# Reading replacements at a nanobody–epimerase interface

The target is an epimerase, or possibly one domain of it. The site consists of helices near the start of the chain, together with a loop and helix near its end.

Target sequence: MQANPVSISLSSYGADFVRQRGQEQFLDLLAAAGVSRVELREELFASAPDAAALGRVIAALRLECLYSTPLELWTAQGVPDPLLVQKLEIARALGAVALKVSLGHFDEHCDVTALASLLPAQGPLLLVENDQTAQGGRIEPMLQFFQRVDPLGLRLGMTFDIGNWQWQGEPAPQAARQLGRWVRYVHCKAVQRRADGRLVAIPPQAADLQAWAALMAEFAPGVVRAVEYPLVGEDLLALTRAQVRHLSALGAAQELDHA

Starting nanobody (VHH, 121 residues): QVQLVESGGGLVQAGDSLRLSCAASGLTFDRYRMGWFRQAPGREREFVASISSFGITRYGTDSVKGRFAISRDNAKNTMYLQMNSLKPEDTAVYYCAAKSISRGPTEYEYWGQGTQVTVSS

Every structure and binding outcome here came from computation, not experiment. Numbering is sequential along each chain rather than an antibody scheme, and all replacements were in the binder.

In the starting model, binder Arg33 and Glu107 formed salt bridges with target Asp28 and Arg21, respectively. Binder Pro105 rested against target Phe17, Arg21, Gln25 and Phe26, while the Ser102 backbone hydrogen-bonded to that of target Leu236 and Leu237. This design was the first to serve as the current lead, on which each variant was built and against which it was judged.

## 1. R31Y, I101Y and R103K

This variant was predicted to be strongly deleterious. Binder Arg31 had touched target Leu237, Ile101 had packed against target Asp28, and Arg103 had only grazed the target. The tyrosines may have been too bulky, but no reliable pose emerged to show it.

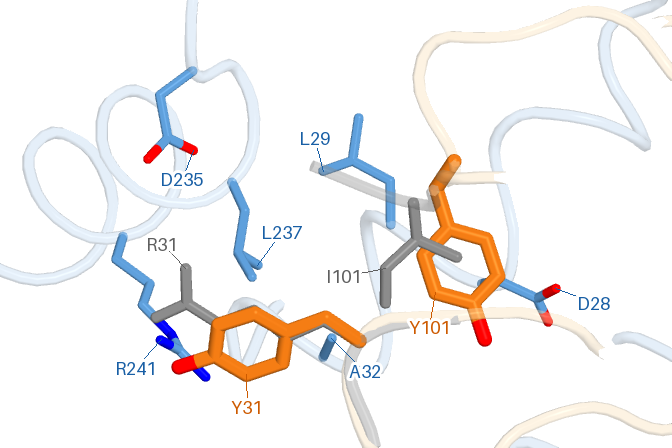
I101Y and R31Y are overlaid on the earlier pose near target Asp28, Leu237 and Arg241, with old side chains gray, new ones orange and target residues blue. Only one of the repeated predictions is pictured each time, with dashes for its possible hydrogen bonds; the text follows the consensus of the predictions, so the two can differ.

## 2. T106D and E107V

A large reduction in affinity was expected from this pair. Binder Thr106 had no stable contact to lose, whereas valine at 107 could not preserve the salt bridge to target Arg21. With the binder's placement uncertain, neither replacement could be blamed individually.

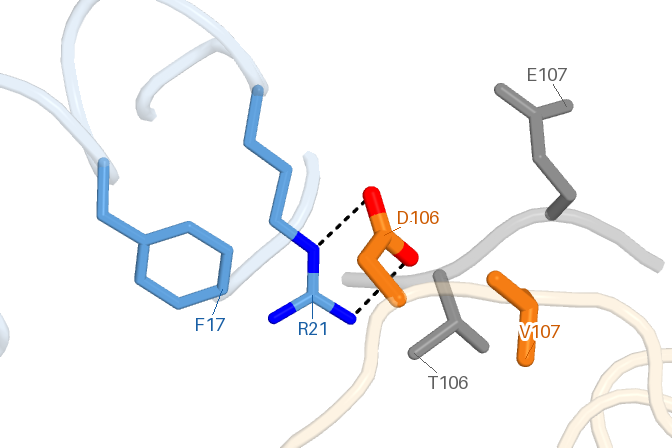
T106D and E107V are shown with target Phe17 and Arg21.

## 3. R33I, I101T and S102M

These replacements were predicted to be deleterious. They removed the charge that paired binder Arg33 with target Asp28 and shrank Ile101, which leaned on the same aspartate. Weaker anchoring there is plausible, although the model gave no dependable pose.

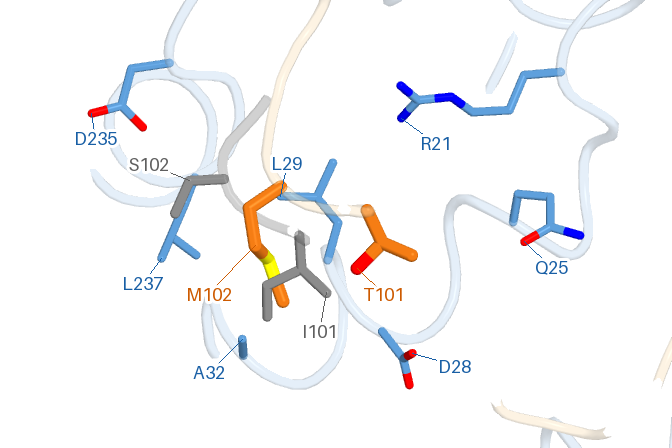
S102M and I101T appear near target Asp28, Asp235 and Leu237.

## 4. R31L, S52E and I101W

Affinity was expected to fall sharply with this combination. Binder Ser52 had sat at the edge of target Asp28, so glutamate risked charge repulsion, while tryptophan at 101 risked crowding. Both explanations remained inferences, as the complex could not be modelled confidently.

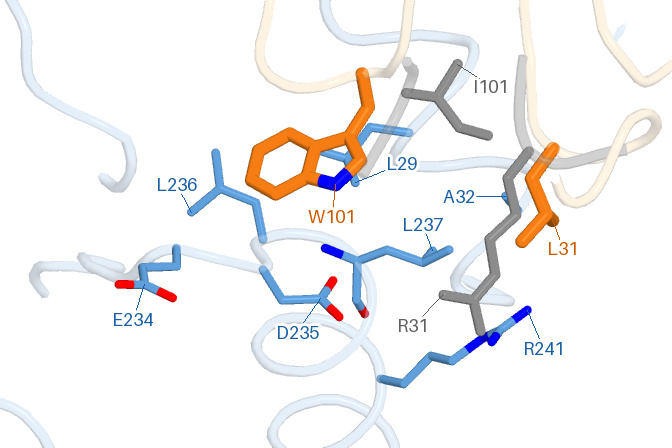
I101W and R31L are superimposed on the earlier pose near target Leu29, Ala32 and Leu237.

## 5. P105A and E107D

The prediction for this variant was strongly deleterious. Alanine gave up the proline ring that had nestled against target Phe17 and Phe26, and aspartate shortened the reach toward target Arg21. No trustworthy pose was available to separate these effects.

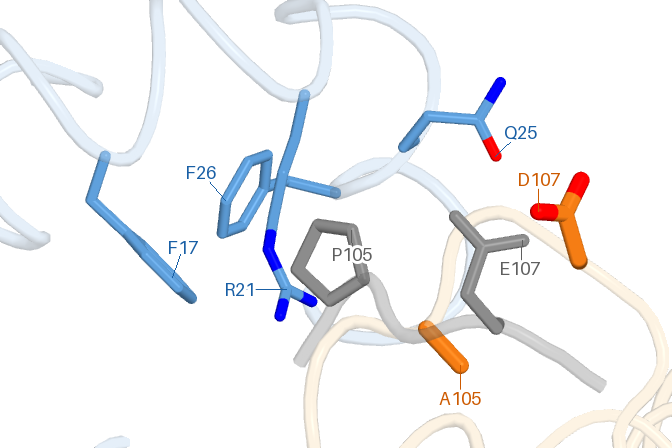
P105A and E107D are drawn with target Phe17, Arg21, Gln25 and Phe26.

## 6. F54I and K99G

Together, these were expected to enhance affinity greatly, and the variant became the current lead. In CDR2, Phe54 had packed against target Ala31, Ala32 and Leu61; Ile54 kept Leu61 but otherwise met target Leu27 and Asp28. Binder Ser53 gained a hydrogen bond to that aspartate, Ile56 moved from target Leu61 toward Glu24 and Leu27, and Arg31 left target Leu237.

The smaller, branched side chain may have let CDR2 settle better against the helix. Binder Lys99 had scarcely touched target Gln25, and Gly99 made no lasting contact, but glycine could have contributed by changing how CDR3 bent.

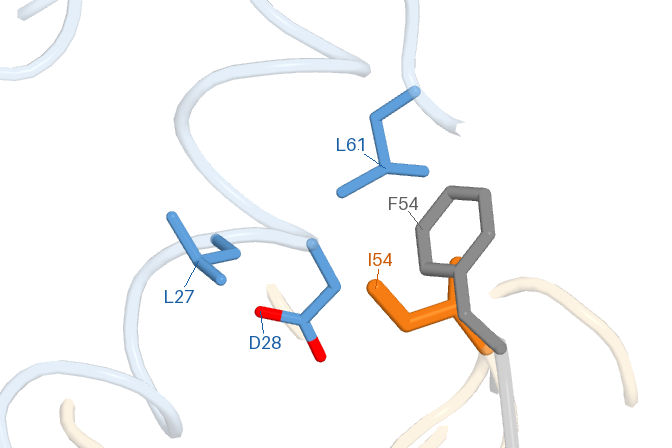
F54I is shown with target Leu27, Asp28 and Leu61, with the old binder laid onto the new pose.

## 7. R103K, G104L and E107V

This set was predicted to be beneficial and was carried forward. Binder Arg103 and Gly104 had only brushed the target. Lys103 now hydrogen-bonded to the backbone of target Glu234, and Leu104 packed against target Phe17, Phe26 and Leu236, a hydrophobic patch well suited to leucine. These gains apparently outweighed the loss of the binder Ser53 hydrogen bond and of Pro105's contact with target Arg21.

E107V had also appeared in variant 2, but binder Glu107 no longer formed its salt bridge in the current lead, so there was probably little left to lose. Val107 made no persistent contact.

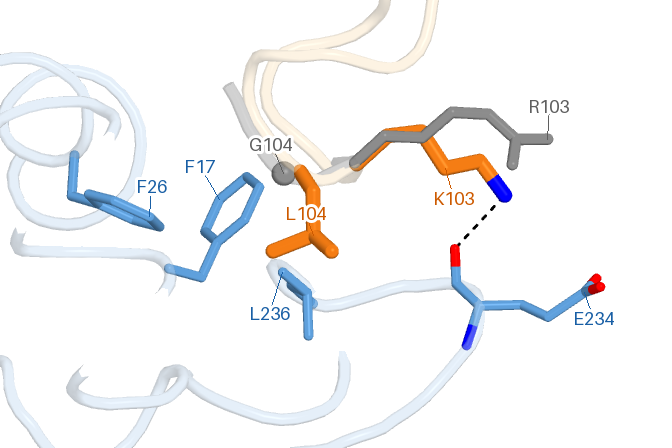
G104L and R103K are displayed with target Phe17, Phe26, Glu234 and Leu236.

## 8. S52N, T57V and R58Y

These CDR2 replacements were expected to enhance affinity, giving a new current lead. Binder Asn52 packed against target Asp28, which serine had hardly reached, and the Val57 backbone hydrogen-bonded to target Gln25. Like arginine before it, binder Tyr58 bonded to the backbone of target Gln20 and packed against target Arg21, but without bringing positive charges together.

That relief may have helped binder Ser50 form its new hydrogen bond to target Arg21. Binder Ser53 also bonded to target Asp28 through both backbone and side chain. The credit belonged to the set as a whole.

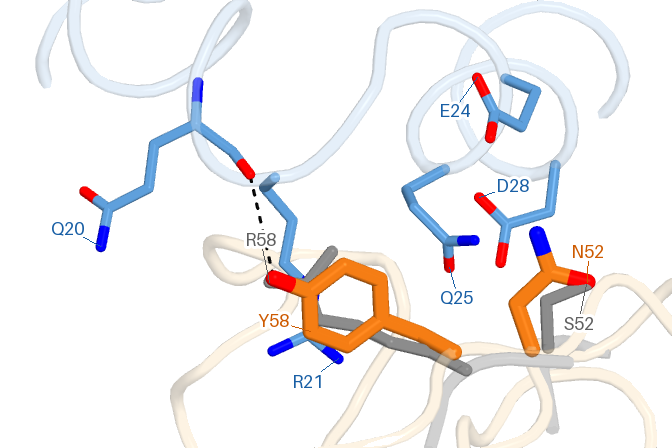
R58Y and S52N are shown with target Gln20, Arg21, Glu24, Gln25 and Asp28.

## 9. Y58S, S102T and K103G

This variant was predicted to be highly deleterious. Binder Ser58 lost tyrosine's contacts with target Gln20 and Arg21. Gly103 gave up the backbone hydrogen bond and the salt bridge that lysine by then made with target Glu234. Thr102 kept the backbone pairing with target Leu236 but lacked serine's hydrogen bond to target Asp235. The grip thus seemed to loosen in both CDR2 and CDR3.

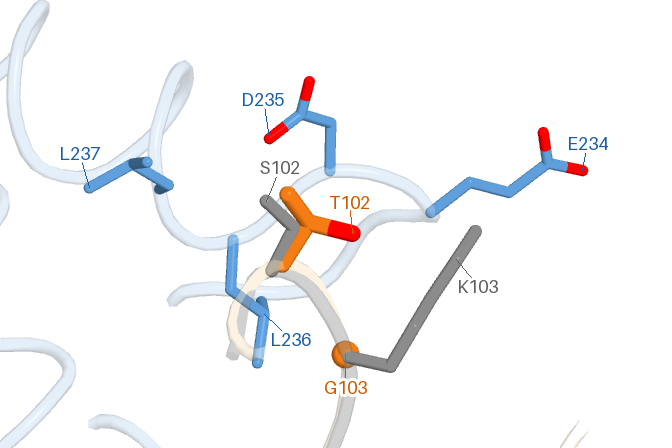
S102T and K103G appear with target Glu234, Asp235, Leu236 and Leu237.

## 10. N52S, Y58K and L104P

A steep loss of affinity was expected here. Binder Ser52 only skimmed target Asp28, and Pro104 no longer reached target Phe26. Lys58 still hydrogen-bonded to the target backbone but returned a positive charge to the neighborhood of target Arg21. Binder Ser102 also lost hold of target Asp235, suggesting that the damage spread beyond the replaced positions.

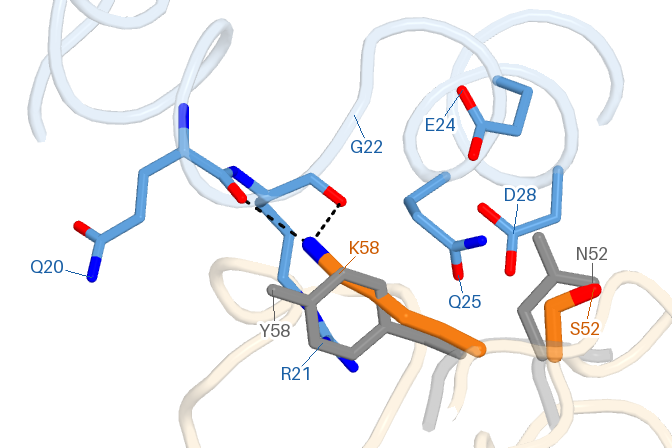
Y58K and N52S are drawn near target Gln20, Arg21, Gln25 and Asp28.

## 11. S50V, Y58L and I101H

The combination was predicted to be severely deleterious. Nonpolar Val50 and Leu58 could not reproduce the binder's side-chain hydrogen bonds to target Arg21 and Gln20, and neither kept a stable contact. The binder took a different pose, with His101 against target Glu24 and Gln25, whereas isoleucine had met Asp28.

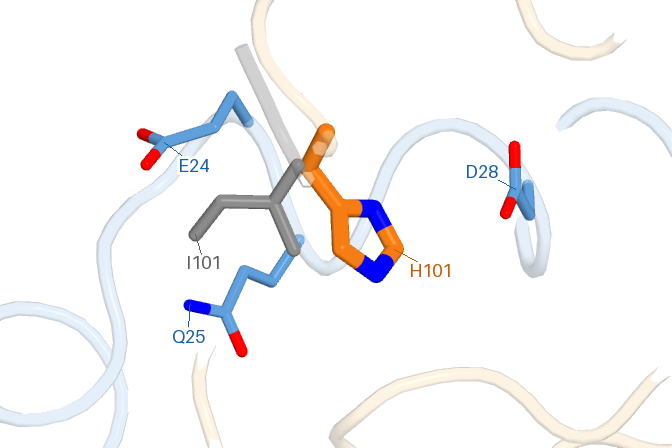
I101H is shown with target Glu24, Gln25 and Asp28, with the old binder laid onto the new pose.

## 12. N52Y, I101N and T106Q

These replacements were expected to reduce affinity substantially. Binder Asn52 and Ile101 had both packed against target Asp28, and Thr106 had come to rest on target Phe17 and Arg21. Larger residues at 52 and 106 may not have fitted, but no convincing pose was obtained.

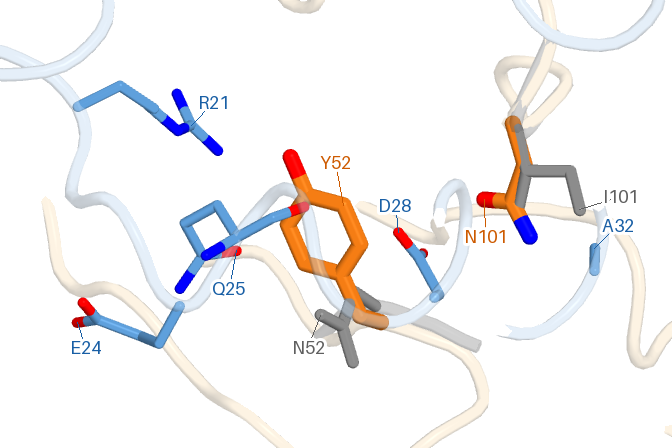
I101N and N52Y are overlaid on the earlier pose near target Glu24, Gln25 and Asp28.

## 13. R33I, I56V and S102G

A strongly deleterious effect was predicted for this trio. It removed the binder groups that formed a salt bridge with target Asp28 and a hydrogen bond with target Asp235, and trimmed Ile56 beside target Glu24. The resulting pose was too uncertain to interpret.

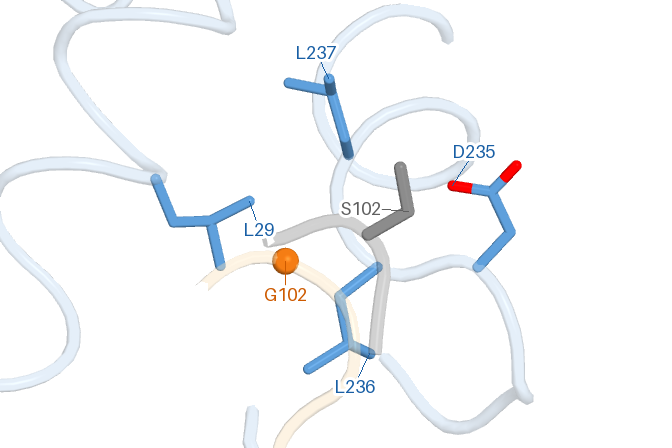
S102G appears with target Leu29, Asp235, Leu236 and Leu237.

## 14. S53A, I54R and I56V

This variant was expected to reduce affinity greatly. Binder Ala53 lacked the hydroxyl that had bonded to target Asp28, and Arg54 put a charge where isoleucine had met target Leu27 and Leu61. Either could have hurt, though the model offered no reliable placement.

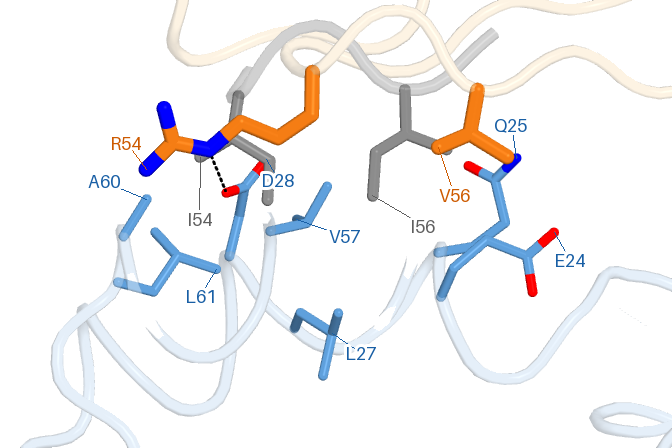
I54R and I56V are shown near target Glu24, Leu27, Asp28 and Leu61.

## 15. S102L and T106W

The pair was predicted to be very deleterious. Leucine could not supply binder Ser102's hydrogen bond to target Asp235, and tryptophan added considerable bulk where Thr106 had met target Phe17 and Arg21. Without a credible pose, crowding remained a guess.

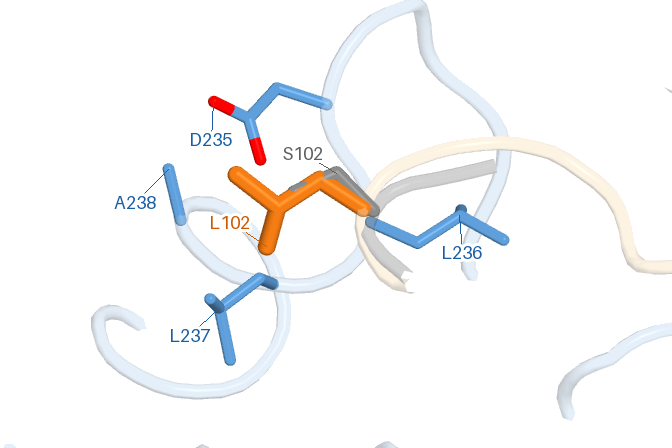
S102L is superimposed on the earlier pose near target Asp235, Leu236 and Leu237.

## What the predictions favor

Variant 8 was the best overall, with a confidently modelled interface and far better predicted binding than the start. It carried S52N, F54I, T57V, R58Y, K99G, R103K, G104L and E107V.

Final sequence: QVQLVESGGGLVQAGDSLRLSCAASGLTFDRYRMGWFRQAPGREREFVASINSIGIVYYGTDSVKGRFAISRDNAKNTMYLQMNSLKPEDTAVYYCAAGSISKLPTVYEYWGQGTQVTVSS

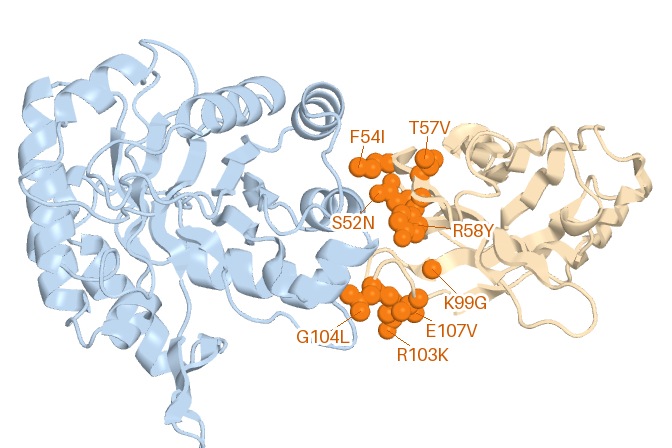
The whole final complex shows the target in pale blue, the binder in pale orange and side chains that differ from the start as orange spheres.

Because replacements always came in groups, individual preferences are inferred. Around target Asp28, the predictions favored binder Arg33 for charge pairing, Ser53 for hydrogen bonding, and Asn52 and Ile101 for packing. Near target Arg21, they favored neutral hydrogen-bonding residues, Ser50 and Tyr58.

Hydrophobic patches suited aliphatic binder residues: Ile54 against target Leu27 and Leu61, and Leu104 with Pro105 against target Phe17 and Phe26. The target's Glu234–Leu236 loop was best matched by small, polar Ser102 and positively charged Lys103.

The predictions argued against stripping those polar groups, or placing positive charge at binder positions 54 or 58 or extra bulk at 106. Every variant that altered binder Arg33, Ile101 or Ser102 also fared worse, so those are positions to preserve.